# A helical minibinder against bacterial MsrA

The target is bacterial peptide methionine sulfoxide reductase MsrA, an enzyme that repairs oxidized methionine.

Target sequence: MEQAIIAAGCFWCTEAIFKRLIGVEQVEVGFTGGTVPHPTYKEVCTGQTGHAEAIRITYDPKVCSYLDILEVFWQAHDPTTLNRQGDDVGTQYRSAIFYLNESQHQAALLSREQVAKLWEAPIVTEIVPAWEFYPAQEDYLINYYENNTDRGYCIFTIAPKINKIHDLFIQKIKPIYQALEHENRTQETL

The starting binder has 65 residues and two helices: MSRRRRRLLRILKMAQKRLKKIMKEAAEVKKNGGEEGAEDKLEVDMRPIRFEKRIIRRVKEKLKQ

The site includes an aromatic pocket around target Trp12, Tyr41 and Tyr153, an acidic loop carrying Asp87 and Asp88, and a ridge from Arg151 to Phe156. The binder's helix 2 runs across the site, while helix 1 leans on the ridge.

All structures and binding effects here come from prediction, not from laboratory tests. Each mutant makes changes to the reference, the best binder so far.

## Helix 2 and the aromatic pocket

Problem: Does the p.Asp40Asn + p.Val44Ile + p.Phe51Ile mutant show enhanced affinity over the reference?

Solution: No, predicted affinity is greatly diminished. In the reference, Asp40 hydrogen-bonds to the target backbone at Tyr41 and Lys42, Val44 nestles against target Trp12, and Phe51 lies on the ridge. The mutant cannot be placed reliably, so no single change can be blamed.

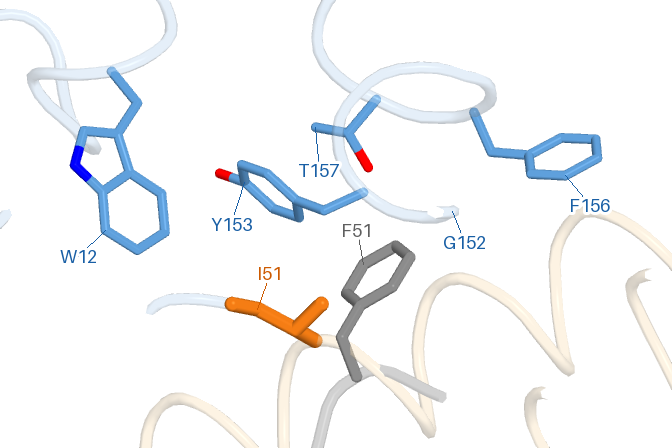
Binder p.Phe51Ile near target Tyr153 and Phe156, with the old side chain gray, the new one orange and target residues blue. Dashes in these pictures mark polar contacts in a single prediction; a bond that most other predictions lack is treated as absent in the text.

Problem: Would p.Arg47Phe + p.Arg58Lys be a step backward?

Solution: Yes, predicted binding worsens sharply. Phe47 keeps contact with target Trp12 and Tyr153 but gives up arginine's hydrogen bonds and its salt bridge to target Asp88. Lys58 still pairs with target Asp87. Farther off, binder Glu39 loses its salt bridge and Asp40 loosens, which may contribute.

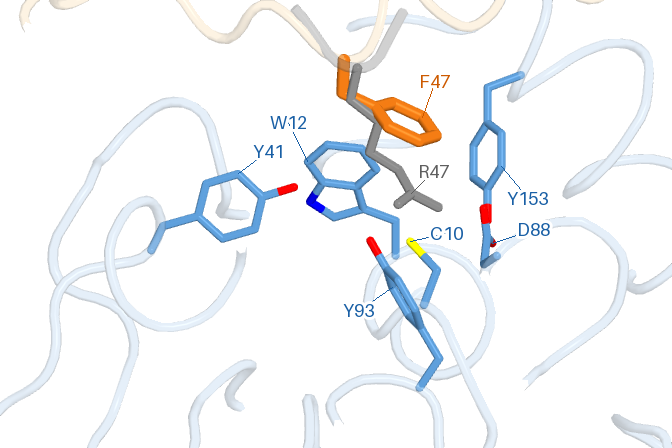
Binder p.Arg47Phe among target Trp12, Asp88, Tyr93 and Tyr153.

Problem: Does p.Arg18Thr + p.Lys41Asn + p.Arg47Thr favour binding or disfavour it?

Solution: It strongly disfavours predicted binding. The long side chains that reached target Arg151, Tyr140 and the pocket all become short. They may no longer span the gap, but no dependable pose emerges to confirm this.

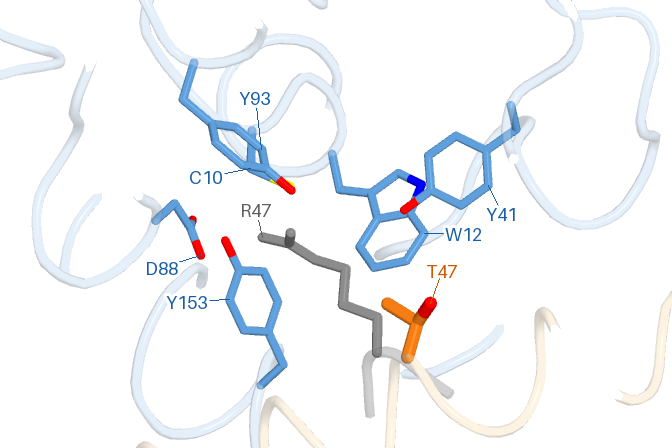
Binder p.Arg47Thr near target Trp12, Asp88 and Tyr153.

Problem: Does p.Ile22Tyr + p.Glu39Ala + p.Arg47Phe sacrifice binding strength?

Solution: No, predicted strength improves, and this mutant becomes the reference. Tyr22 takes over from isoleucine against target Arg151, where a ring could suit the flat, charged group. Ala39 gives up the salt bridge to target Lys42, and Phe47 again trades polar bonds for aromatic packing. Phe47 has now appeared in both a loss and a gain, so its companions seem to matter.

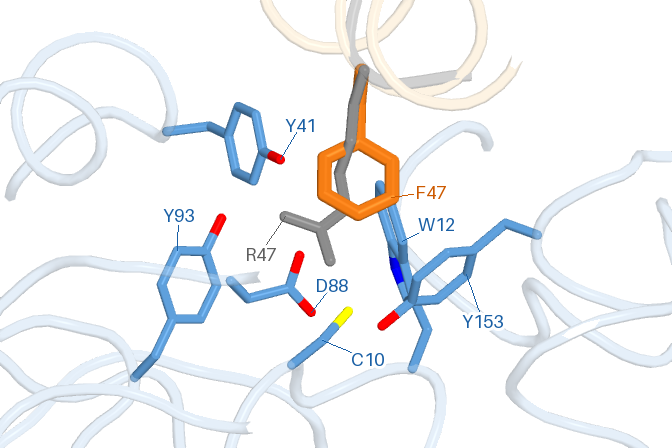
Binder p.Arg47Phe beside target Trp12, Tyr41 and Tyr153.

## The flanks of the site

Problem: True or false: compared with the reference, p.Ile11Lys + p.Glu25Gln changes binding very little.

Solution: False; predicted binding deteriorates. Ile11 rests on target Phe156 and Leu190, whereas Lys11 finds no lasting partner. Gln25 gains a hydrogen bond to target Arg151, but binder Arg18 slips off that residue. A charge probably suits the greasy patch poorly.

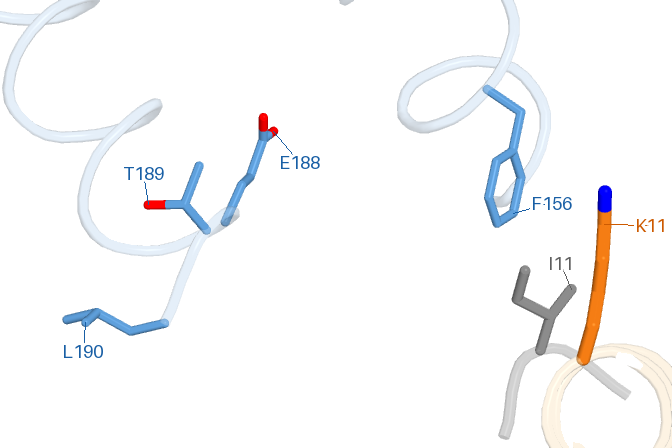
Binder p.Ile11Lys near target Phe156 and Leu190.

Problem: Does the p.Ile55Leu + p.Arg58Lys mutant show enhanced affinity?

Solution: Yes, predicted affinity is enhanced, and both changes join the reference. Leu55 covers target Phe156 and Leu190 as isoleucine did, and Lys58 keeps the salt bridge to target Asp87. Binder Arg54 gains a salt bridge to target Asp88. That bond may help, as may leucine's greater liking for helices.

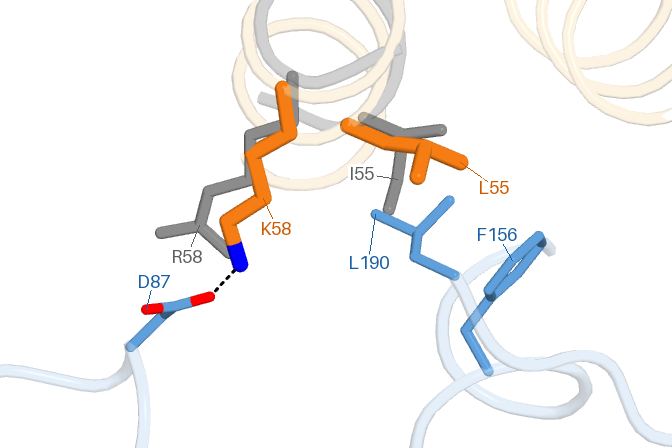
Binder p.Ile55Leu + p.Arg58Lys beside target Asp87, Phe156 and Leu190.

Problem: Would p.Glu28Ala + p.Glu36Lys + p.Lys41Leu be a step backward?

Solution: Yes, a long one in the prediction. Positions 28 and 36 have no stable hold on the target before or after. Leu41 loses lysine's contact with target Tyr140, and neighbouring binder Asp40 loses its backbone hydrogen bonds, suggesting that this end of helix 2 comes unseated.

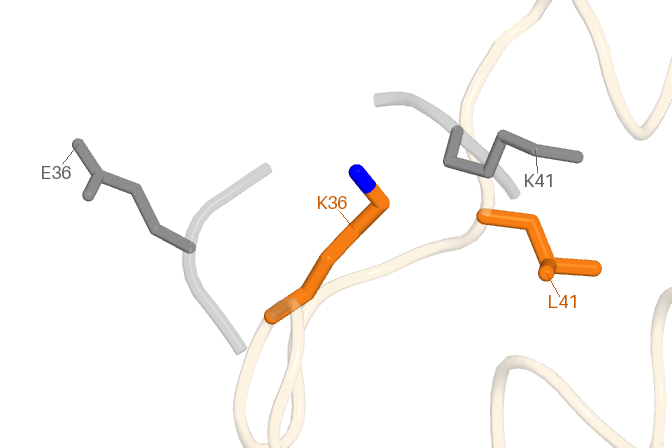
Binder p.Lys41Leu + p.Glu36Lys, with the old binder laid onto the new pose and no target residue near enough to draw.

## The pocket rim, the ridge and the target's tail

Problem: Does p.Tyr22Leu + p.Glu28Ala + p.Phe47Lys favour binding or disfavour it?

Solution: Neither, the prediction suggests, so the reference stands. Leu22 still meets target Arg151, and Ala28 stays clear of the target. Lys47 keeps contact with target Trp12 and Tyr153 while bonding to Asp88 and Tyr93. Binder Arg54 loses its own bridge to target Asp88, so gains and losses may cancel.

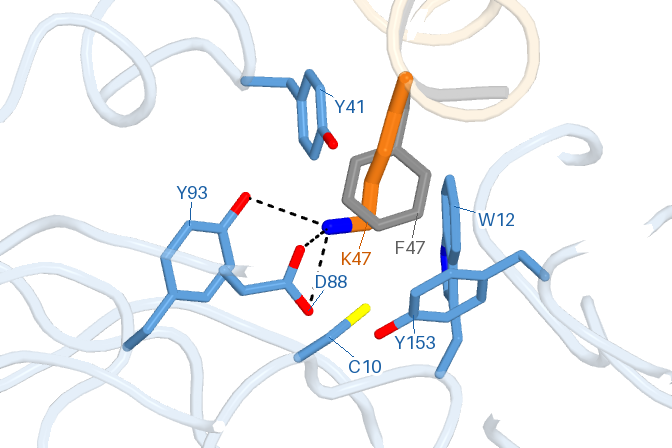
Binder p.Phe47Lys among target Trp12, Asp88, Tyr93 and Tyr153.

Problem: Does p.Arg18Asn + p.Val59Thr sacrifice binding strength?

Solution: Yes, much predicted strength is lost. Arg18 lies along target Arg151 and Gly152, but the shorter asparagine only grazes target Asp150. Thr59 drops valine's faint touch on target Leu190. Salt bridges from binder Arg10 and Arg54 also vanish, so the disturbance appears to spread.

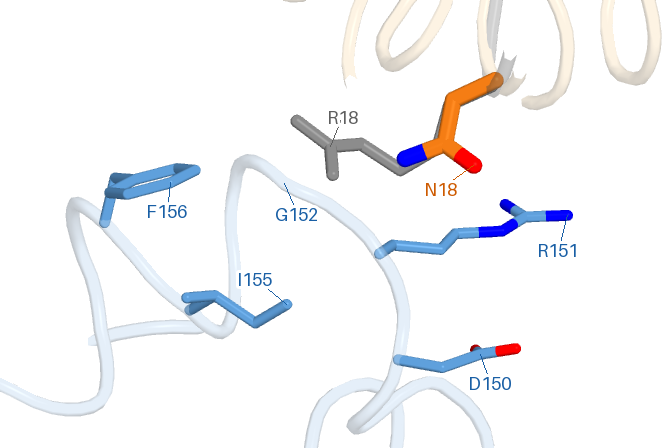
Binder p.Arg18Asn near target Asp150, Arg151 and Gly152.

Problem: True or false: p.Arg10Met + p.Leu55His + p.Lys58Arg changes binding very little.

Solution: False; modelled binding weakens. Uncharged Met10 cannot keep the salt bridge to target Glu188. His55 and Arg58 retain target Phe156 and Asp87 respectively, but both leave Leu190. Binder Arg7 also lets go of the target's C-terminal tail, whose release plausibly explains the decline.

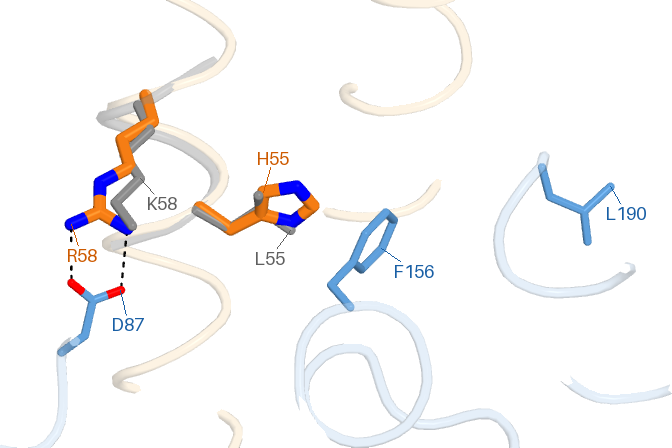
Binder p.Leu55His + p.Lys58Arg near target Asp87, Phe156 and Leu190.

Problem: Does the p.Leu8Val + p.Arg54Glu + p.Val59Ala mutant show enhanced affinity?

Solution: No, predicted affinity is diminished. Val8 gains firmer contact with target Leu190, which Ala59 still only brushes. Glu54 loses arginine's hold on target Asp87 and Asp88. Repulsion from this acidic loop is a likely cause, though binder Arg7 also loses its salt bridge.

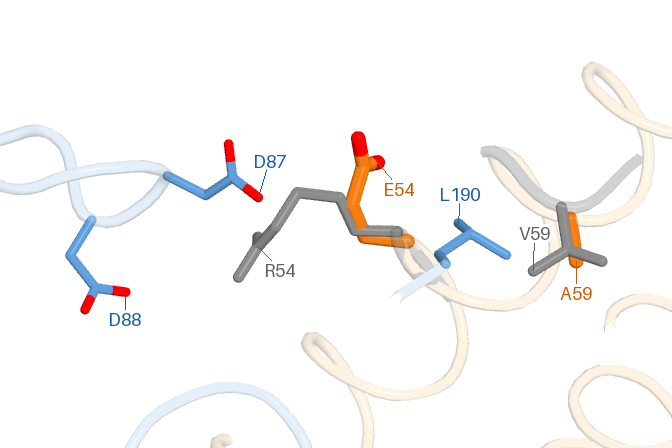
Binder p.Arg54Glu + p.Val59Ala near target Asp87, Asp88 and Leu190.

Problem: Would p.Arg18Asn + p.Lys20Ala be a step backward?

Solution: Yes, predicted binding worsens. Position 20 is out of contact either way, while Asn18 again loses the ridge. A salt bridge from binder Glu25 to target Arg151 does not compensate. The repeated result suggests that position 18 benefits from arginine's reach.

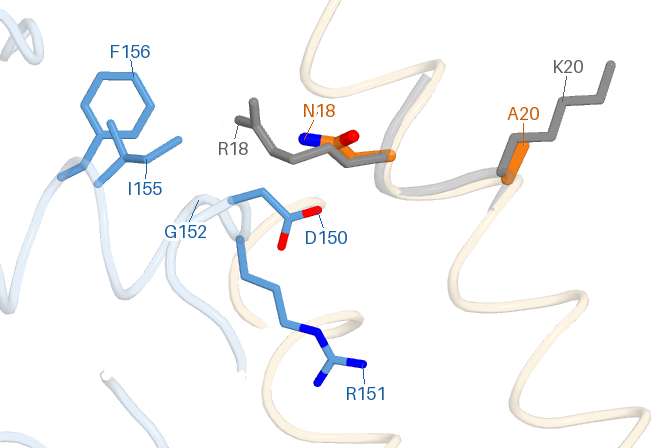
Binder p.Arg18Asn + p.Lys20Ala, shown with target Asp150, Arg151 and Gly152.

Problem: Does p.Arg7Leu + p.Phe51Gln favour binding or disfavour it?

Solution: It heavily disfavours modelled binding. Leu7 forfeits arginine's bonds to target Glu188 and Thr189. Gln51 keeps target Tyr153 and hydrogen-bonds to Asp88, but abandons Gly152 and Phe156. A polar bond seems a poor exchange for a broad ring, although the lost tail contacts may share the blame.

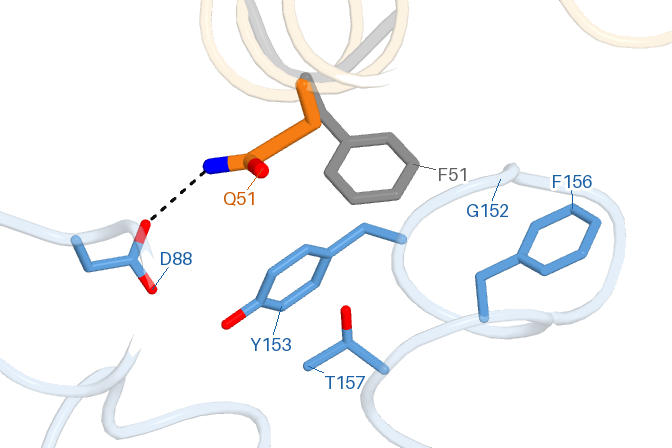
Binder p.Phe51Gln near target Asp88, Tyr153 and Phe156.

## The start of helix 2 and the nearby pocket

Problem: Does p.Asp40Thr + p.Phe51Tyr + p.Lys58Arg sacrifice binding strength?

Solution: Yes, predicted strength falls. Thr40 touches target Tyr140 but lacks aspartate's hydrogen bonds to the backbone of target Tyr41 and Lys42. Tyr51 gains a hydrogen bond to target Thr157 and loses Phe156. Arg58 keeps lysine's partners, making the other changes likelier causes.

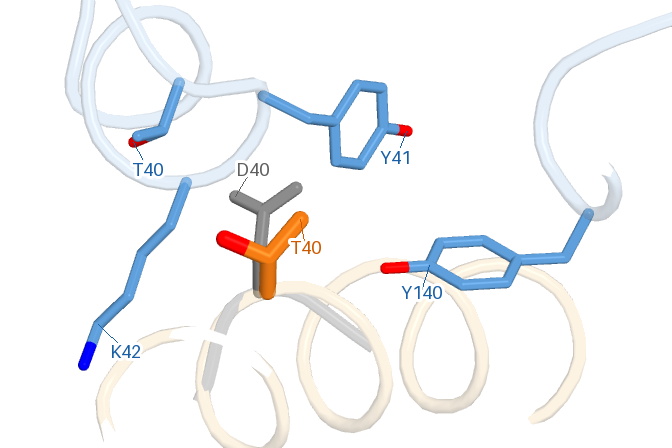
Binder p.Asp40Thr near target Tyr41, Lys42 and Tyr140.

Problem: True or false: p.Asp40Glu + p.Lys41Met + p.Glu43Arg changes binding very little.

Solution: False; predicted binding deteriorates badly. Glu40 and Met41 both lose touch with the target. Position 43 leaves target Tyr41, Lys42 and Cys45 for Tyr140, perhaps because arginine is repelled by that lysine. Keeping a negative charge at position 40 does not preserve its bonds here.

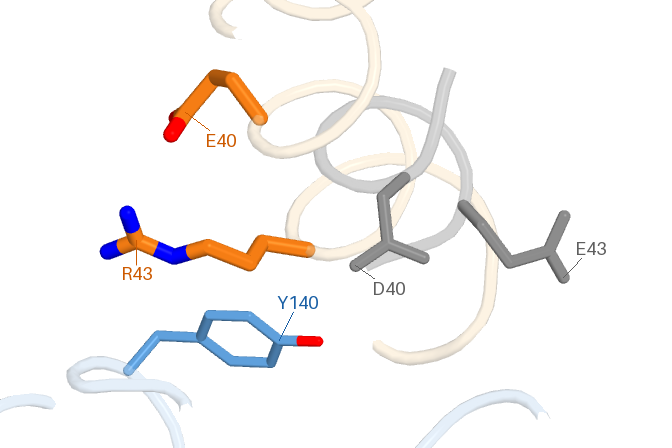
Binder p.Asp40Glu + p.Glu43Arg near target Tyr140, with the old binder laid onto the new pose.

Problem: Does the p.Arg10Lys + p.Arg18His + p.Asp40Ile mutant show enhanced affinity?

Solution: No, predicted affinity is far lower. The original residues hold target Glu188, the ridge and the backbone at Tyr41 and Lys42. Isoleucine's side chain cannot accept hydrogen bonds, and histidine is shorter than arginine, but the pose is too uncertain to apportion the damage.

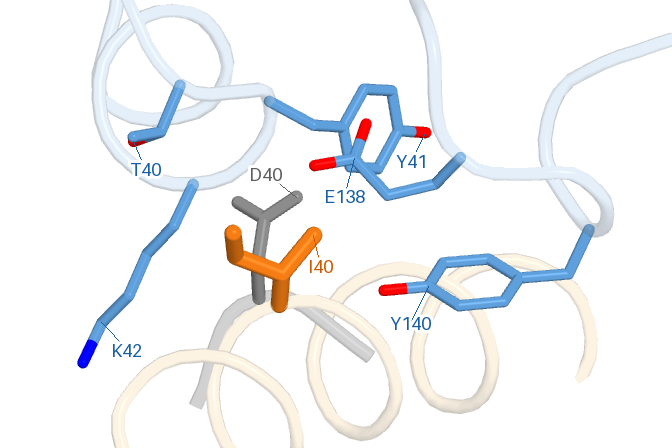
Binder p.Asp40Ile near target Tyr41, Lys42 and Glu138.

Problem: Would p.Asp40Met + p.Lys58Tyr be a step backward?

Solution: Yes, modelled binding is much worse. Met40 lands on a different target surface, at Gln106, Ala107 and Leu110, suggesting a displaced binder. Tyr58 keeps target Leu190 but has no charge to pair with Asp87.

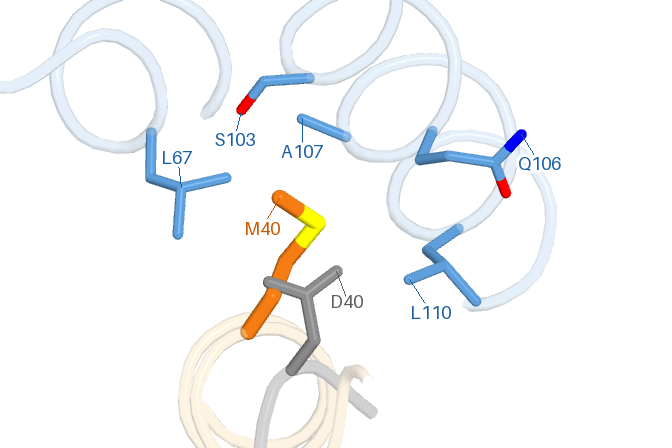
Binder p.Asp40Met beside target Gln106, Ala107 and Leu110, with the old binder laid onto the new pose.

Problem: Does p.Arg3Lys + p.Phe47Arg favour binding or disfavour it?

Solution: It strongly disfavours predicted binding. Position 3 makes no lasting contact, which points to position 47. Arg47 keeps target Trp12 and bonds to Asp88 and Tyr93, but loses Tyr153, while binder Arg54 loses its salt bridge. Lys47 carried the same charge without an overall loss and kept target Tyr153, so that packing may be the difference.

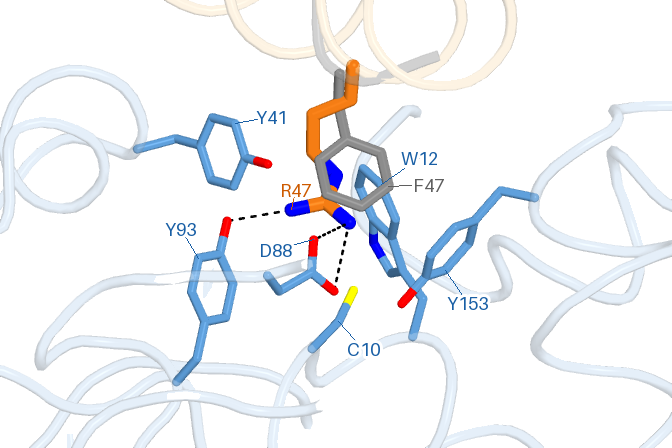
Binder p.Phe47Arg among target Trp12, Asp88, Tyr93 and Tyr153.

## The whole interface

The best design carries p.Ile22Tyr + p.Glu39Ala + p.Arg47Phe + p.Ile55Leu + p.Arg58Lys. It is predicted to bind far better than the start, with a confidently modelled interface.

Final sequence: MSRRRRRLLRILKMAQKRLKKYMKEAAEVKKNGGEEGAADKLEVDMFPIRFEKRLIRKVKEKLKQ

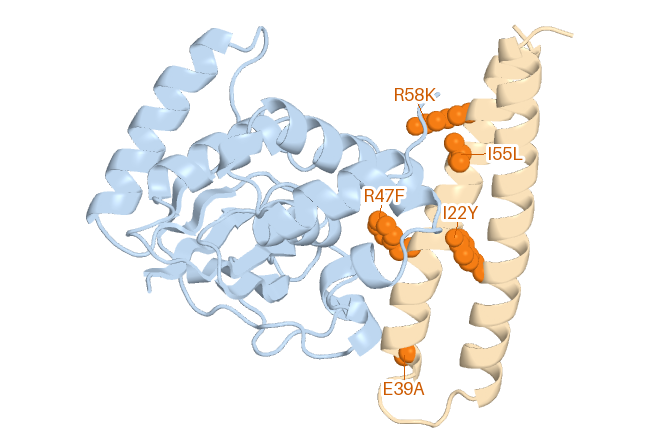
The final complex, with the target pale blue, the binder pale orange and side chains that differ from the start as orange spheres.

Because changes came in groups, the lessons for individual positions are inferences. The predictions favour a short hydrogen-bond acceptor, Asp40, against the target backbone, despite the like charge of target Glu138 nearby. Binder Lys41, Glu43 and Val44 support it. Position 47 seems to need packing against target Trp12 and Tyr153, which phenylalanine or lysine supplies.

Along the ridge, they favour an aromatic Phe51, a long Arg18 and a bulky residue at 22, with hydrophobic Ile11 and Leu55 covering target Phe156 and Leu190. Positive side chains suit the acidic edges: Arg54 and Lys58 for target Asp87 and Asp88, and Arg7 and Arg10 for target Glu188.

The predictions argue against replacing binder Asp40 or Lys41, shortening Arg18, putting polar groups at 11, 51 or 55, and reversing the charge at 43 or 54. A new hydrogen bond or salt bridge seldom appears to repay the loss of established packing.